User: I have a 93-residue minibinder against a DUF370 domain-containing protein from Eubacteriales.

Target: MYVHIGGEVTVPADTISVLIDLESVLPSQKSVTQFINSEDERNRLEYITEEIPRTVVIATDRTYMSPLSIGVLRKRIEKGLYIP

Starting design: QARSAEAELGEGGFEFLPLPSFSEPESEDEIVELARELFEFMLRRAPGKLTPEFADIIFDALASLYGIDDPEERRRLRRRIRRAFRRVLRRLQ

Folding the sequences together gives this model.
């Protein structure tokens, strides 16, 4: 089951483990920025579009900076994980 | 029900998918146990992402979510969470 996470990027829903809402992160909290920088240093950070990112998508092998809101992504991923 | 815990973490701007089932922590010991469970979740799903930087994200999220504001309590919680992180990593050896 694949999920569109912004731009032209579509990933298997079961490879997504964590979403971080960049709009909720306080400027004084360095941990998210430090994590993003470490992913970039390890060559596994991907900016999906040129738009300002709103959500960090932590997947198995890569980390994505998505322009979609955490609410939109949550709904899409939940639908992609649903098995009747 | 597992959904209540997922909703609480989501309110802090941090979501695990799918979230393991757990009870709402009522003490520092239970907050540390929750952190350990989240580290084990990451070890199973995305072990390469279980880094010291990720452990700091978990600490910040849990401290904020459960109102750990006192500097001494925050330092103690951080130490305990970092220790739990290192213990989970040692299982890879």
């Amino acid at each position: 089951m694949y999920v569109h996470i912004g731009g032209e990027v579509t990933v298997p829903a079961d490879t997504i483990s964590v979403l971080i809402d960049l709009e909720s992160v306080l400027p004084s909290q360095k941990s998210v920025t430090q994590f993003i920088n470490s992913e970039d240093e390890r060559n596994r950070l991907e900016y999906i579009t040129e738009e300002i990112p709103r959500t960090v998508v932590i997947a198995t092998d890569r980390t994505y900076m998505s322009p979609l809101s955490i609410g939109v992504l949550r709904k899409r991923i939940e639908k992609g994980l649903y098995i009747p | 029900q597992a959904r209540s815990a997922e909703a609480e973490l989501g309110e802090g701007g941090f979501e695990f998918l799918p979230l393991p089932s757990f009870s709402e922590p009522e003490s520092e010991d239970e907050i540390v146990e929750l952190a350990r469970e989240l580290f084990e979740f990451m070890l199973r799903r995305a072990p390469g992402k279980l880094t010291p930087e990720f452990a700091d994200i978990i600490f910040d999220a849990l401290a904020s979510l459960y109102g750990i504001d006192d500097p001494e309590e925050r330092r103690r919680l951080r130490r305990r969470i970092r220790r739990a992180f290192r213990r989970v990593l040692r299982r890879l050896q």

How does it sit?

Reply: The binder's second strand pairs with the target through backbone hydrogen bonds from Gly13, Glu15 and Leu17. Its Phe14, Phe16, Met42, Phe54 and Ile57 meet hydrophobic target residues, while Arg45 and Lys49 add polar contacts. All structures and binding effects here come from computation, not measurement.

User: The first round puts leucine in place of Arg45 and tyrosine in place of Phe54. What happens?

Reply: Arg45 hydrogen-bonds to target Asp14, Ile16, Ser17 and Thr60; Phe54 rests against target Val18, Phe35 and Ile58. The pair is expected to reduce affinity sharply, and no reliable pose emerges. Lost side-chain hydrogen bonds or a buried hydroxyl could be responsible.

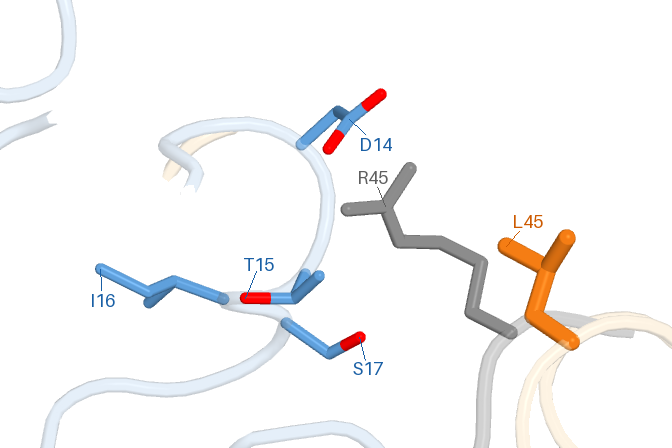
Leucine in place of Arg45, overlaid on the earlier pose near target Asp14 and Ile16, with the old side chain gray, the new orange and the target blue. Throughout, dashed lines are the polar contacts of just the one model drawn; only those that persist from model to model count as bonds in the text.

User: And valine in place of Glu15, with alanine in place of Gly48?

Reply: Glu15 pairs with target Leu19, touches Ile70 and forms a salt bridge with Arg74; Gly48's backbone bonds to target Arg44. This variant is predicted to bind more tightly and becomes the template, the design that further replacements build on. Those contacts persist, except the salt bridge. Valine's preference for strands may help, though either replacement could deserve the credit.

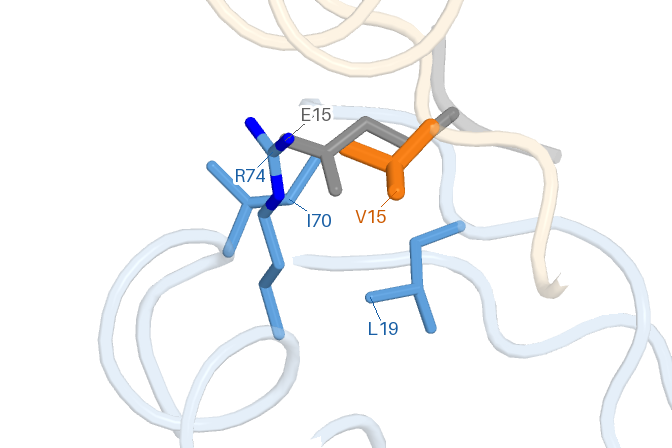
Valine in place of Glu15, beside target Leu19, Ile70 and Arg74.

User: What about leucine in place of Ala61?

Reply: Ala61 has no stable contact with the target. The prediction is about level, so the template stays. Leucine finds no partner either, and Phe54 loses some packing.

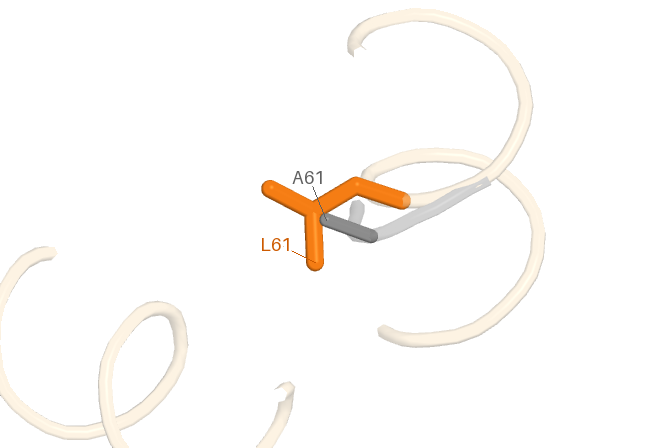
Leucine in place of Ala61, with no target residue near enough to draw.

User: Arginine in place of Ala7, plus isoleucine in place of Glu53?

Reply: Ala7 grazes target Arg74, and Glu53 lies against target Gln34, Phe35 and Ser38. The variant is inferior by the score. Arg7 makes no lasting contact, Ile53 loses Ser38, and the binder's Phe54 leaves target Phe35 and Ile58. A branched side chain may disturb that helix's fit, though its effect isn't isolated.

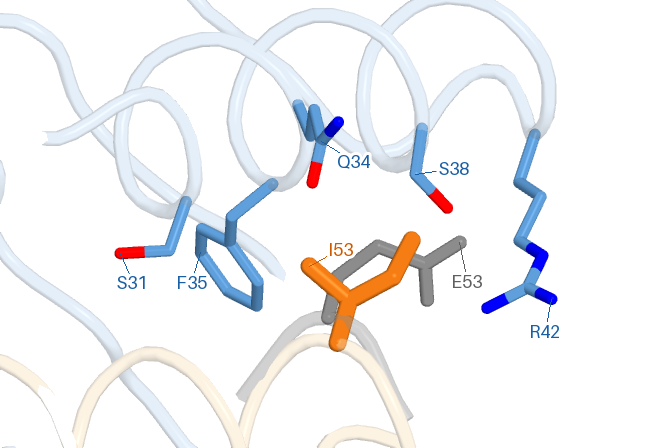
Isoleucine in place of Glu53, near target Gln34, Phe35 and Ser38.

User: Alanine in place of Gly12 and proline in place of Leu17?

Reply: Gly12 has no regular partner; Leu17 pairs with target Ser17 and touches Leu19 and Ile77. Expected affinity hardly moves. Ala12 brushes target Ser24, while proline, lacking an amide hydrogen, loses the backbone bond and keeps only Ile77. That end of the strand seems forgiving.

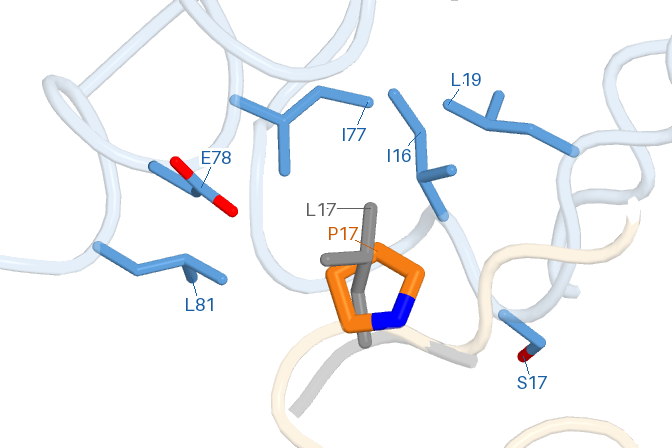
Proline in place of Leu17, near target Ser17 and Ile77.

User: How about phenylalanine in place of Leu17, with serine in place of Pro18?

Reply: Leu17 has the contacts just described, and Pro18 leans on target Leu81. The pair comes out even. The ring keeps leucine's contacts and adds target Ile16, Arg74 and Leu81, while serine engages nothing. Broader packing brings no net gain here.

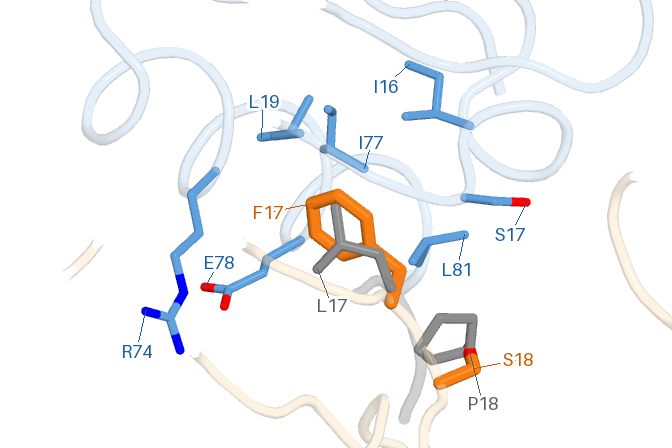
Phenylalanine in place of Leu17 and serine in place of Pro18, near target Ile77 and Leu81.

User: Glycine in place of Ala7 and serine in place of Lys49?

Reply: Ala7 just reaches target Arg74. Lys49 forms a salt bridge with target Glu39, lies against Ile58 and the like-charged Arg44, and hydrogen-bonds to Ala59, Arg62 and Thr63. Predicted binding is much the same. Gly7 is out of contact, but serine touches target Phe35 and bonds to Glu39 and Arg44, perhaps making up for lysine's network.

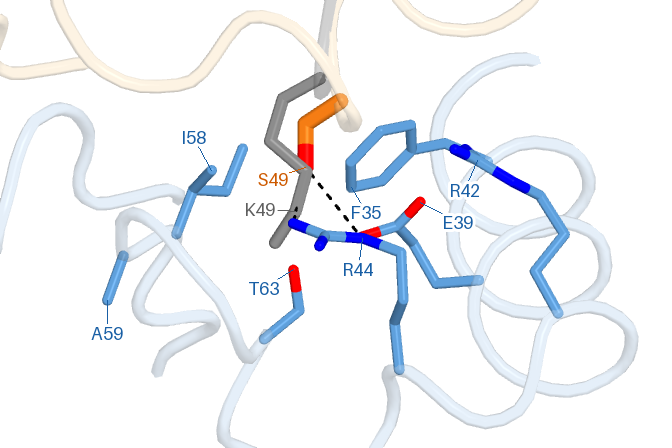
Serine in place of Lys49, near target Phe35, Glu39 and Arg44.

User: Leucine in place of Lys49 and leucine in place of Ile57?

Reply: Lys49 holds that polar network, and Ile57 nestles against target Ile20, Ser31, Val32 and Phe35. The variant comes out far behind, without a dependable pose. Leucine cannot supply the side-chain hydrogen bonds of lysine or serine, a plausible cause, but the altered shape at 57 may also matter.

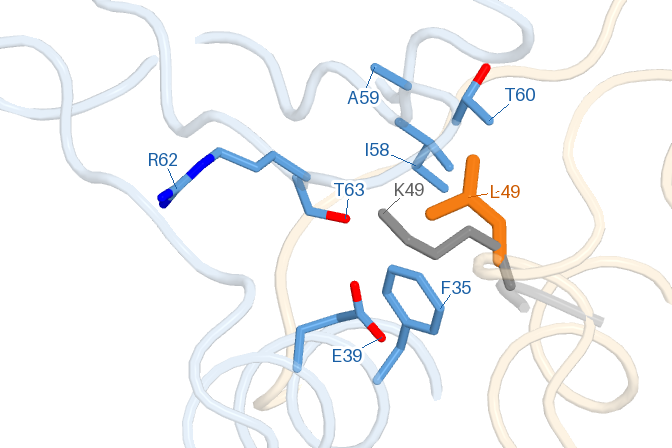
Leucine in place of Lys49, overlaid on the earlier pose near target Glu39, Ile58 and Thr63.

User: Glutamine in place of Glu6, with glutamate in place of Lys49?

Reply: Glu6 skims target Arg74, while Lys49 bridges to target Glu39. This design is predicted to bind far more weakly. The pose shifts and Gln6 has no steady partner. Glu49 gains a salt bridge with target Arg44 but sits near Glu39, so repulsion and the lost hydrogen bonds probably outweigh the gain.

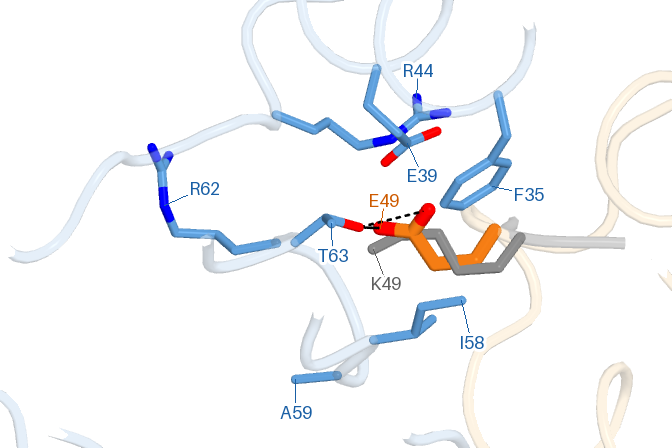
Glutamate in place of Lys49, near target Glu39 and Arg44.

User: What does glycine in place of Pro18 do?

Reply: Pro18 touches target Leu81. The replacement is expected to enhance affinity, and it joins the template. Glycine itself makes no stable contact, but the binder's Glu8 gains a salt bridge with target Arg74, and Phe14 reaches target Val25, while a few other contacts fade. A more flexible loop may let the strands settle differently.

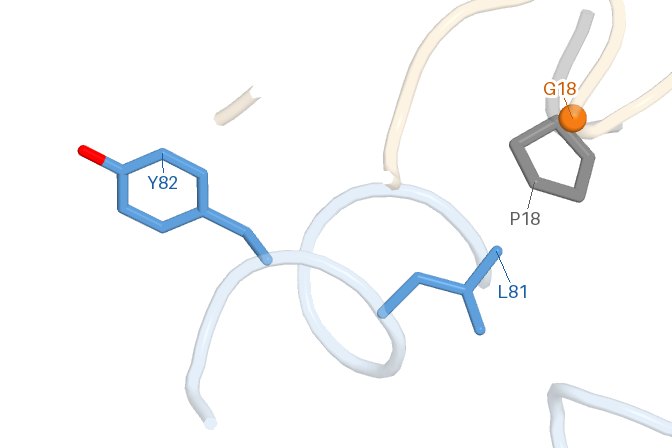
Glycine in place of Pro18, near target Leu81 and Tyr82.

User: Valine in place of Gly13 and methionine in place of Phe14?

Reply: Gly13 pairs with target Asp21; Phe14 covers target Ile20, Val25 and Val32. Neither design leads in the prediction. Valine keeps the backbone bond and adds target Ser24 and Leu26, whereas methionine retains only Ile20, so gains and losses may cancel.

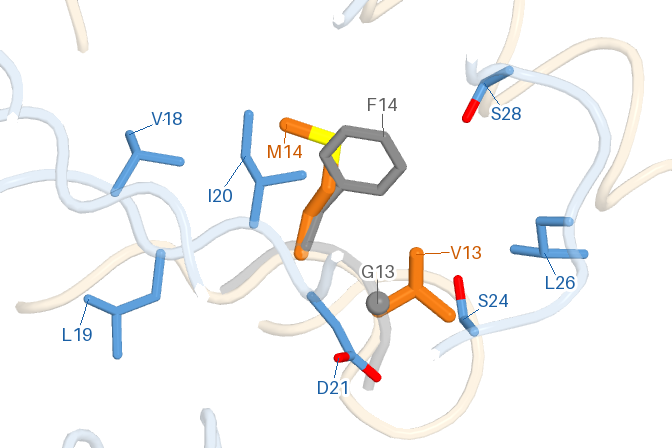
Valine in place of Gly13 and methionine in place of Phe14, near target Ile20, Asp21 and Leu26.

User: Lysine in place of Arg45?

Reply: Arg45 now bonds to the backbone of target Asp14 and Ile16 and touches Ser17. The two are comparable by the score. Lysine reproduces those contacts, suggesting that either long, positive hydrogen-bond donor serves.

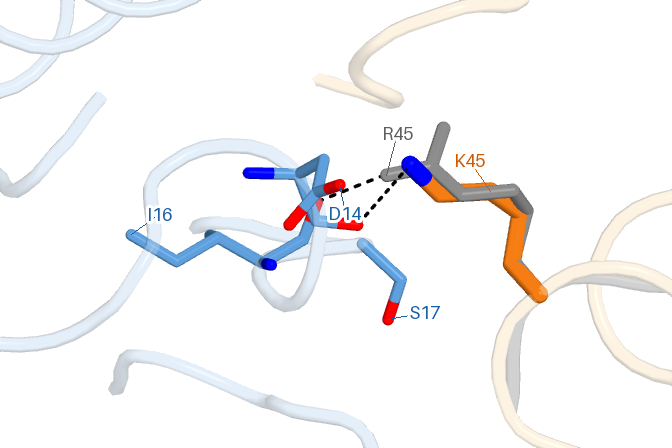
Lysine in place of Arg45, beside target Asp14, Ile16 and Ser17.

User: And proline in place of Leu17, by itself?

Reply: Leu17 pairs with target Ser17 and contacts Ile16, Leu19 and Ile77. Expected affinity is essentially unchanged. Proline touches Ser17 and Ile77 without the backbone bond, and the binder's Glu6 and Glu8 lose their salt bridges to target Arg74. These links appear dispensable.

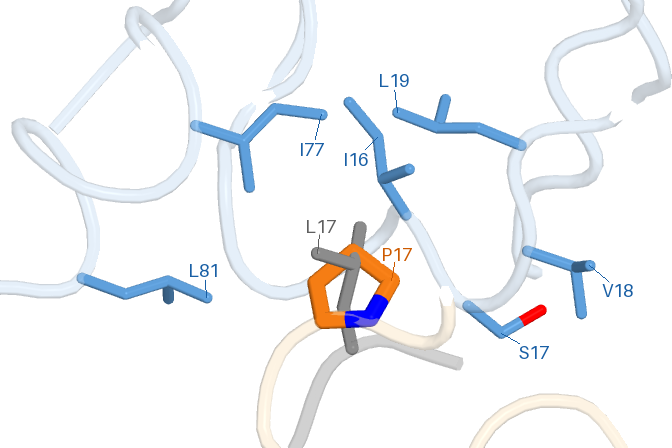
Proline in place of Leu17, beside target Ser17 and Ile77.

User: Asparagine in place of Glu6, with alanine in place of Ser64?

Reply: Glu6 bridges to target Arg74, and Ser64 touches target Pro27. The prediction is a near tie. Asparagine bonds to target Glu78 instead, and alanine keeps Pro27, apparently a fair exchange.

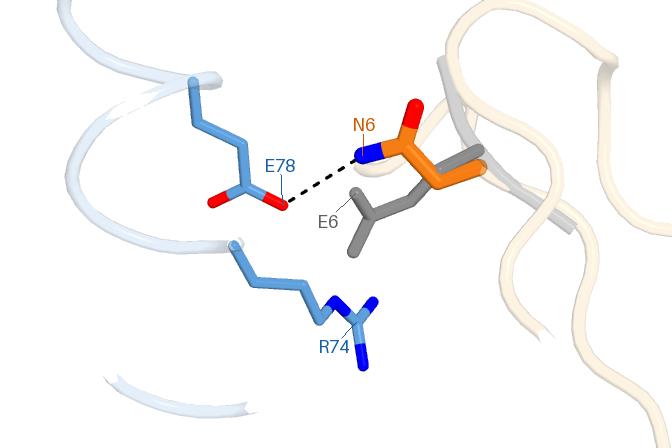
Asparagine in place of Glu6, near target Arg74 and Glu78.

User: Isoleucine in place of Glu37?

Reply: Glu37 has no consistent target contact. Predicted binding holds steady. Isoleucine makes none either, which probably explains the indifference.

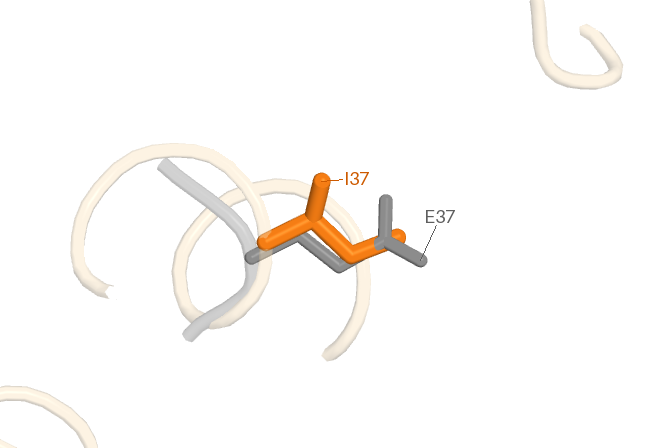
Isoleucine in place of Glu37, with no target residue within drawing range.

User: What about leucine in place of Ala61 on this template?

Reply: Ala61's backbone now bonds to target Ser28. The variant scores about the same. Leucine only brushes Ser28, so the extra bulk seems to find little to grip.

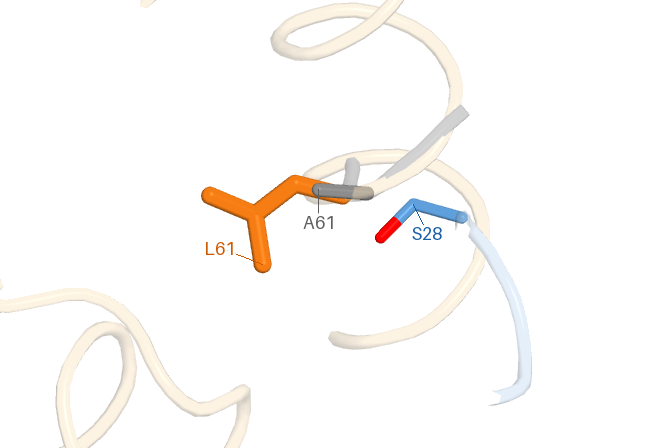
Leucine in place of Ala61, near target Ser28.

User: Lysine in place of Leu17 and methionine in place of Phe54?

Reply: Leu17 pairs with target Ser17 beside Leu19 and Ile77; Phe54 sits against target Phe35 and Ile58. The pair comes out behind in the prediction, and the pose moves. Lysine keeps the strand pairing and bonds to target Ala13's backbone but loses Leu19, while methionine loses Ile58. Either loss of hydrophobic packing could contribute.

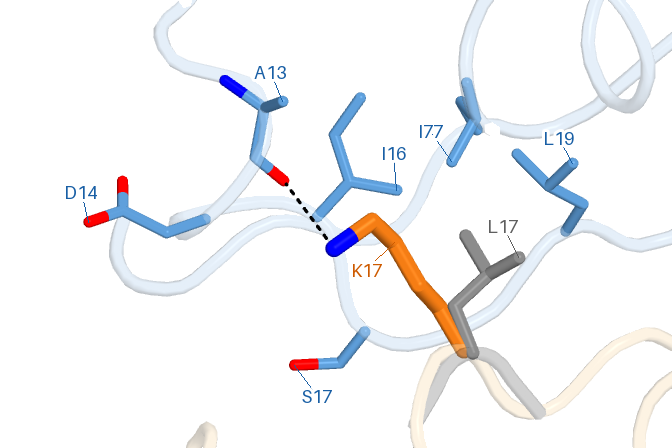
Lysine in place of Leu17, near target Ala13, Ser17 and Ile77.

User: Isoleucine in place of Phe54?

Reply: Phe54 spans target Phe35 and Ile58. This replacement is expected to reduce affinity greatly. Isoleucine touches only Phe35, and the binder's Phe14 loses target Val25. The shorter, branched side chain probably cannot fill the ring's space.

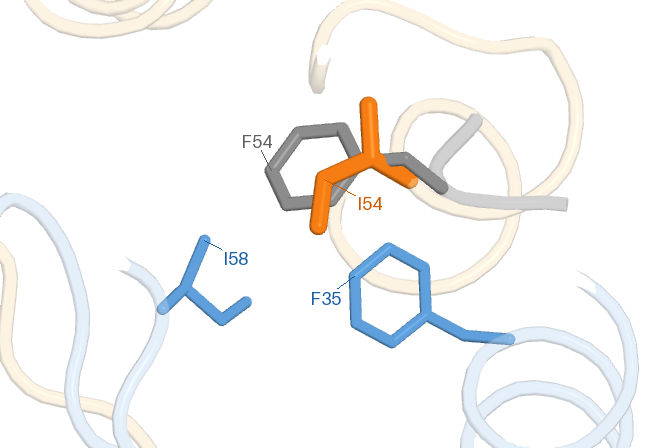
Isoleucine in place of Phe54, near target Phe35 and Ile58.

User: Which design is best overall, and what does this target want?

Reply: The best carries valine in place of Glu15, glycine in place of Pro18 and alanine in place of Gly48. It is superior to the start by the score, with a confidently modelled interface.

Final design: QARSAEAELGEGGFVFLGLPSFSEPESEDEIVELARELFEFMLRRAPAKLTPEFADIIFDALASLYGIDDPEERRRLRRRIRRAFRRVLRRLQ

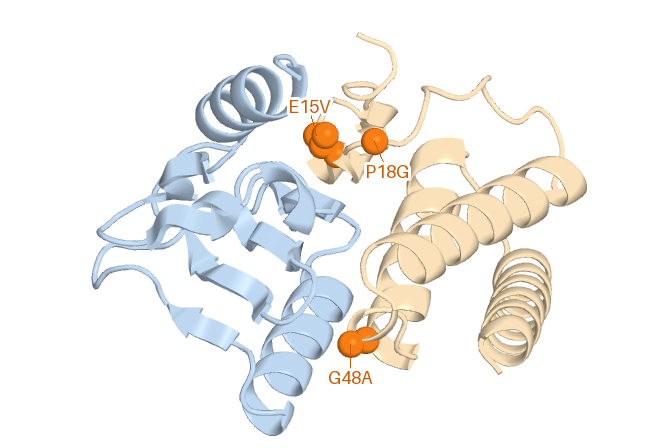
The final complex, target pale blue and binder pale orange, with the changed side chains as orange spheres.

The predictions favor a binder strand paired with target Asp21, Leu19 and Ser17, with valine at 15 and a flexible glycine at 18. Hydrophobic binder residues 14, 16, 42, 54 and 57 cover the patch around target Val18, Ile20, Val32, Phe35 and Ile58. Phenylalanine looks best at 54: every variant altering it falls behind, although only isoleucine is tested alone.

They also favor arginine or lysine at binder position 45, facing the target backbone, and lysine or serine at 49, beside target Glu39. Binder position 17 tolerates leucine, phenylalanine or proline, while 37 and 61 seem to matter little. Judging from paired replacements, the choices to avoid are leucine at 45 or 49, a negative charge at 49, and possibly isoleucine at 53.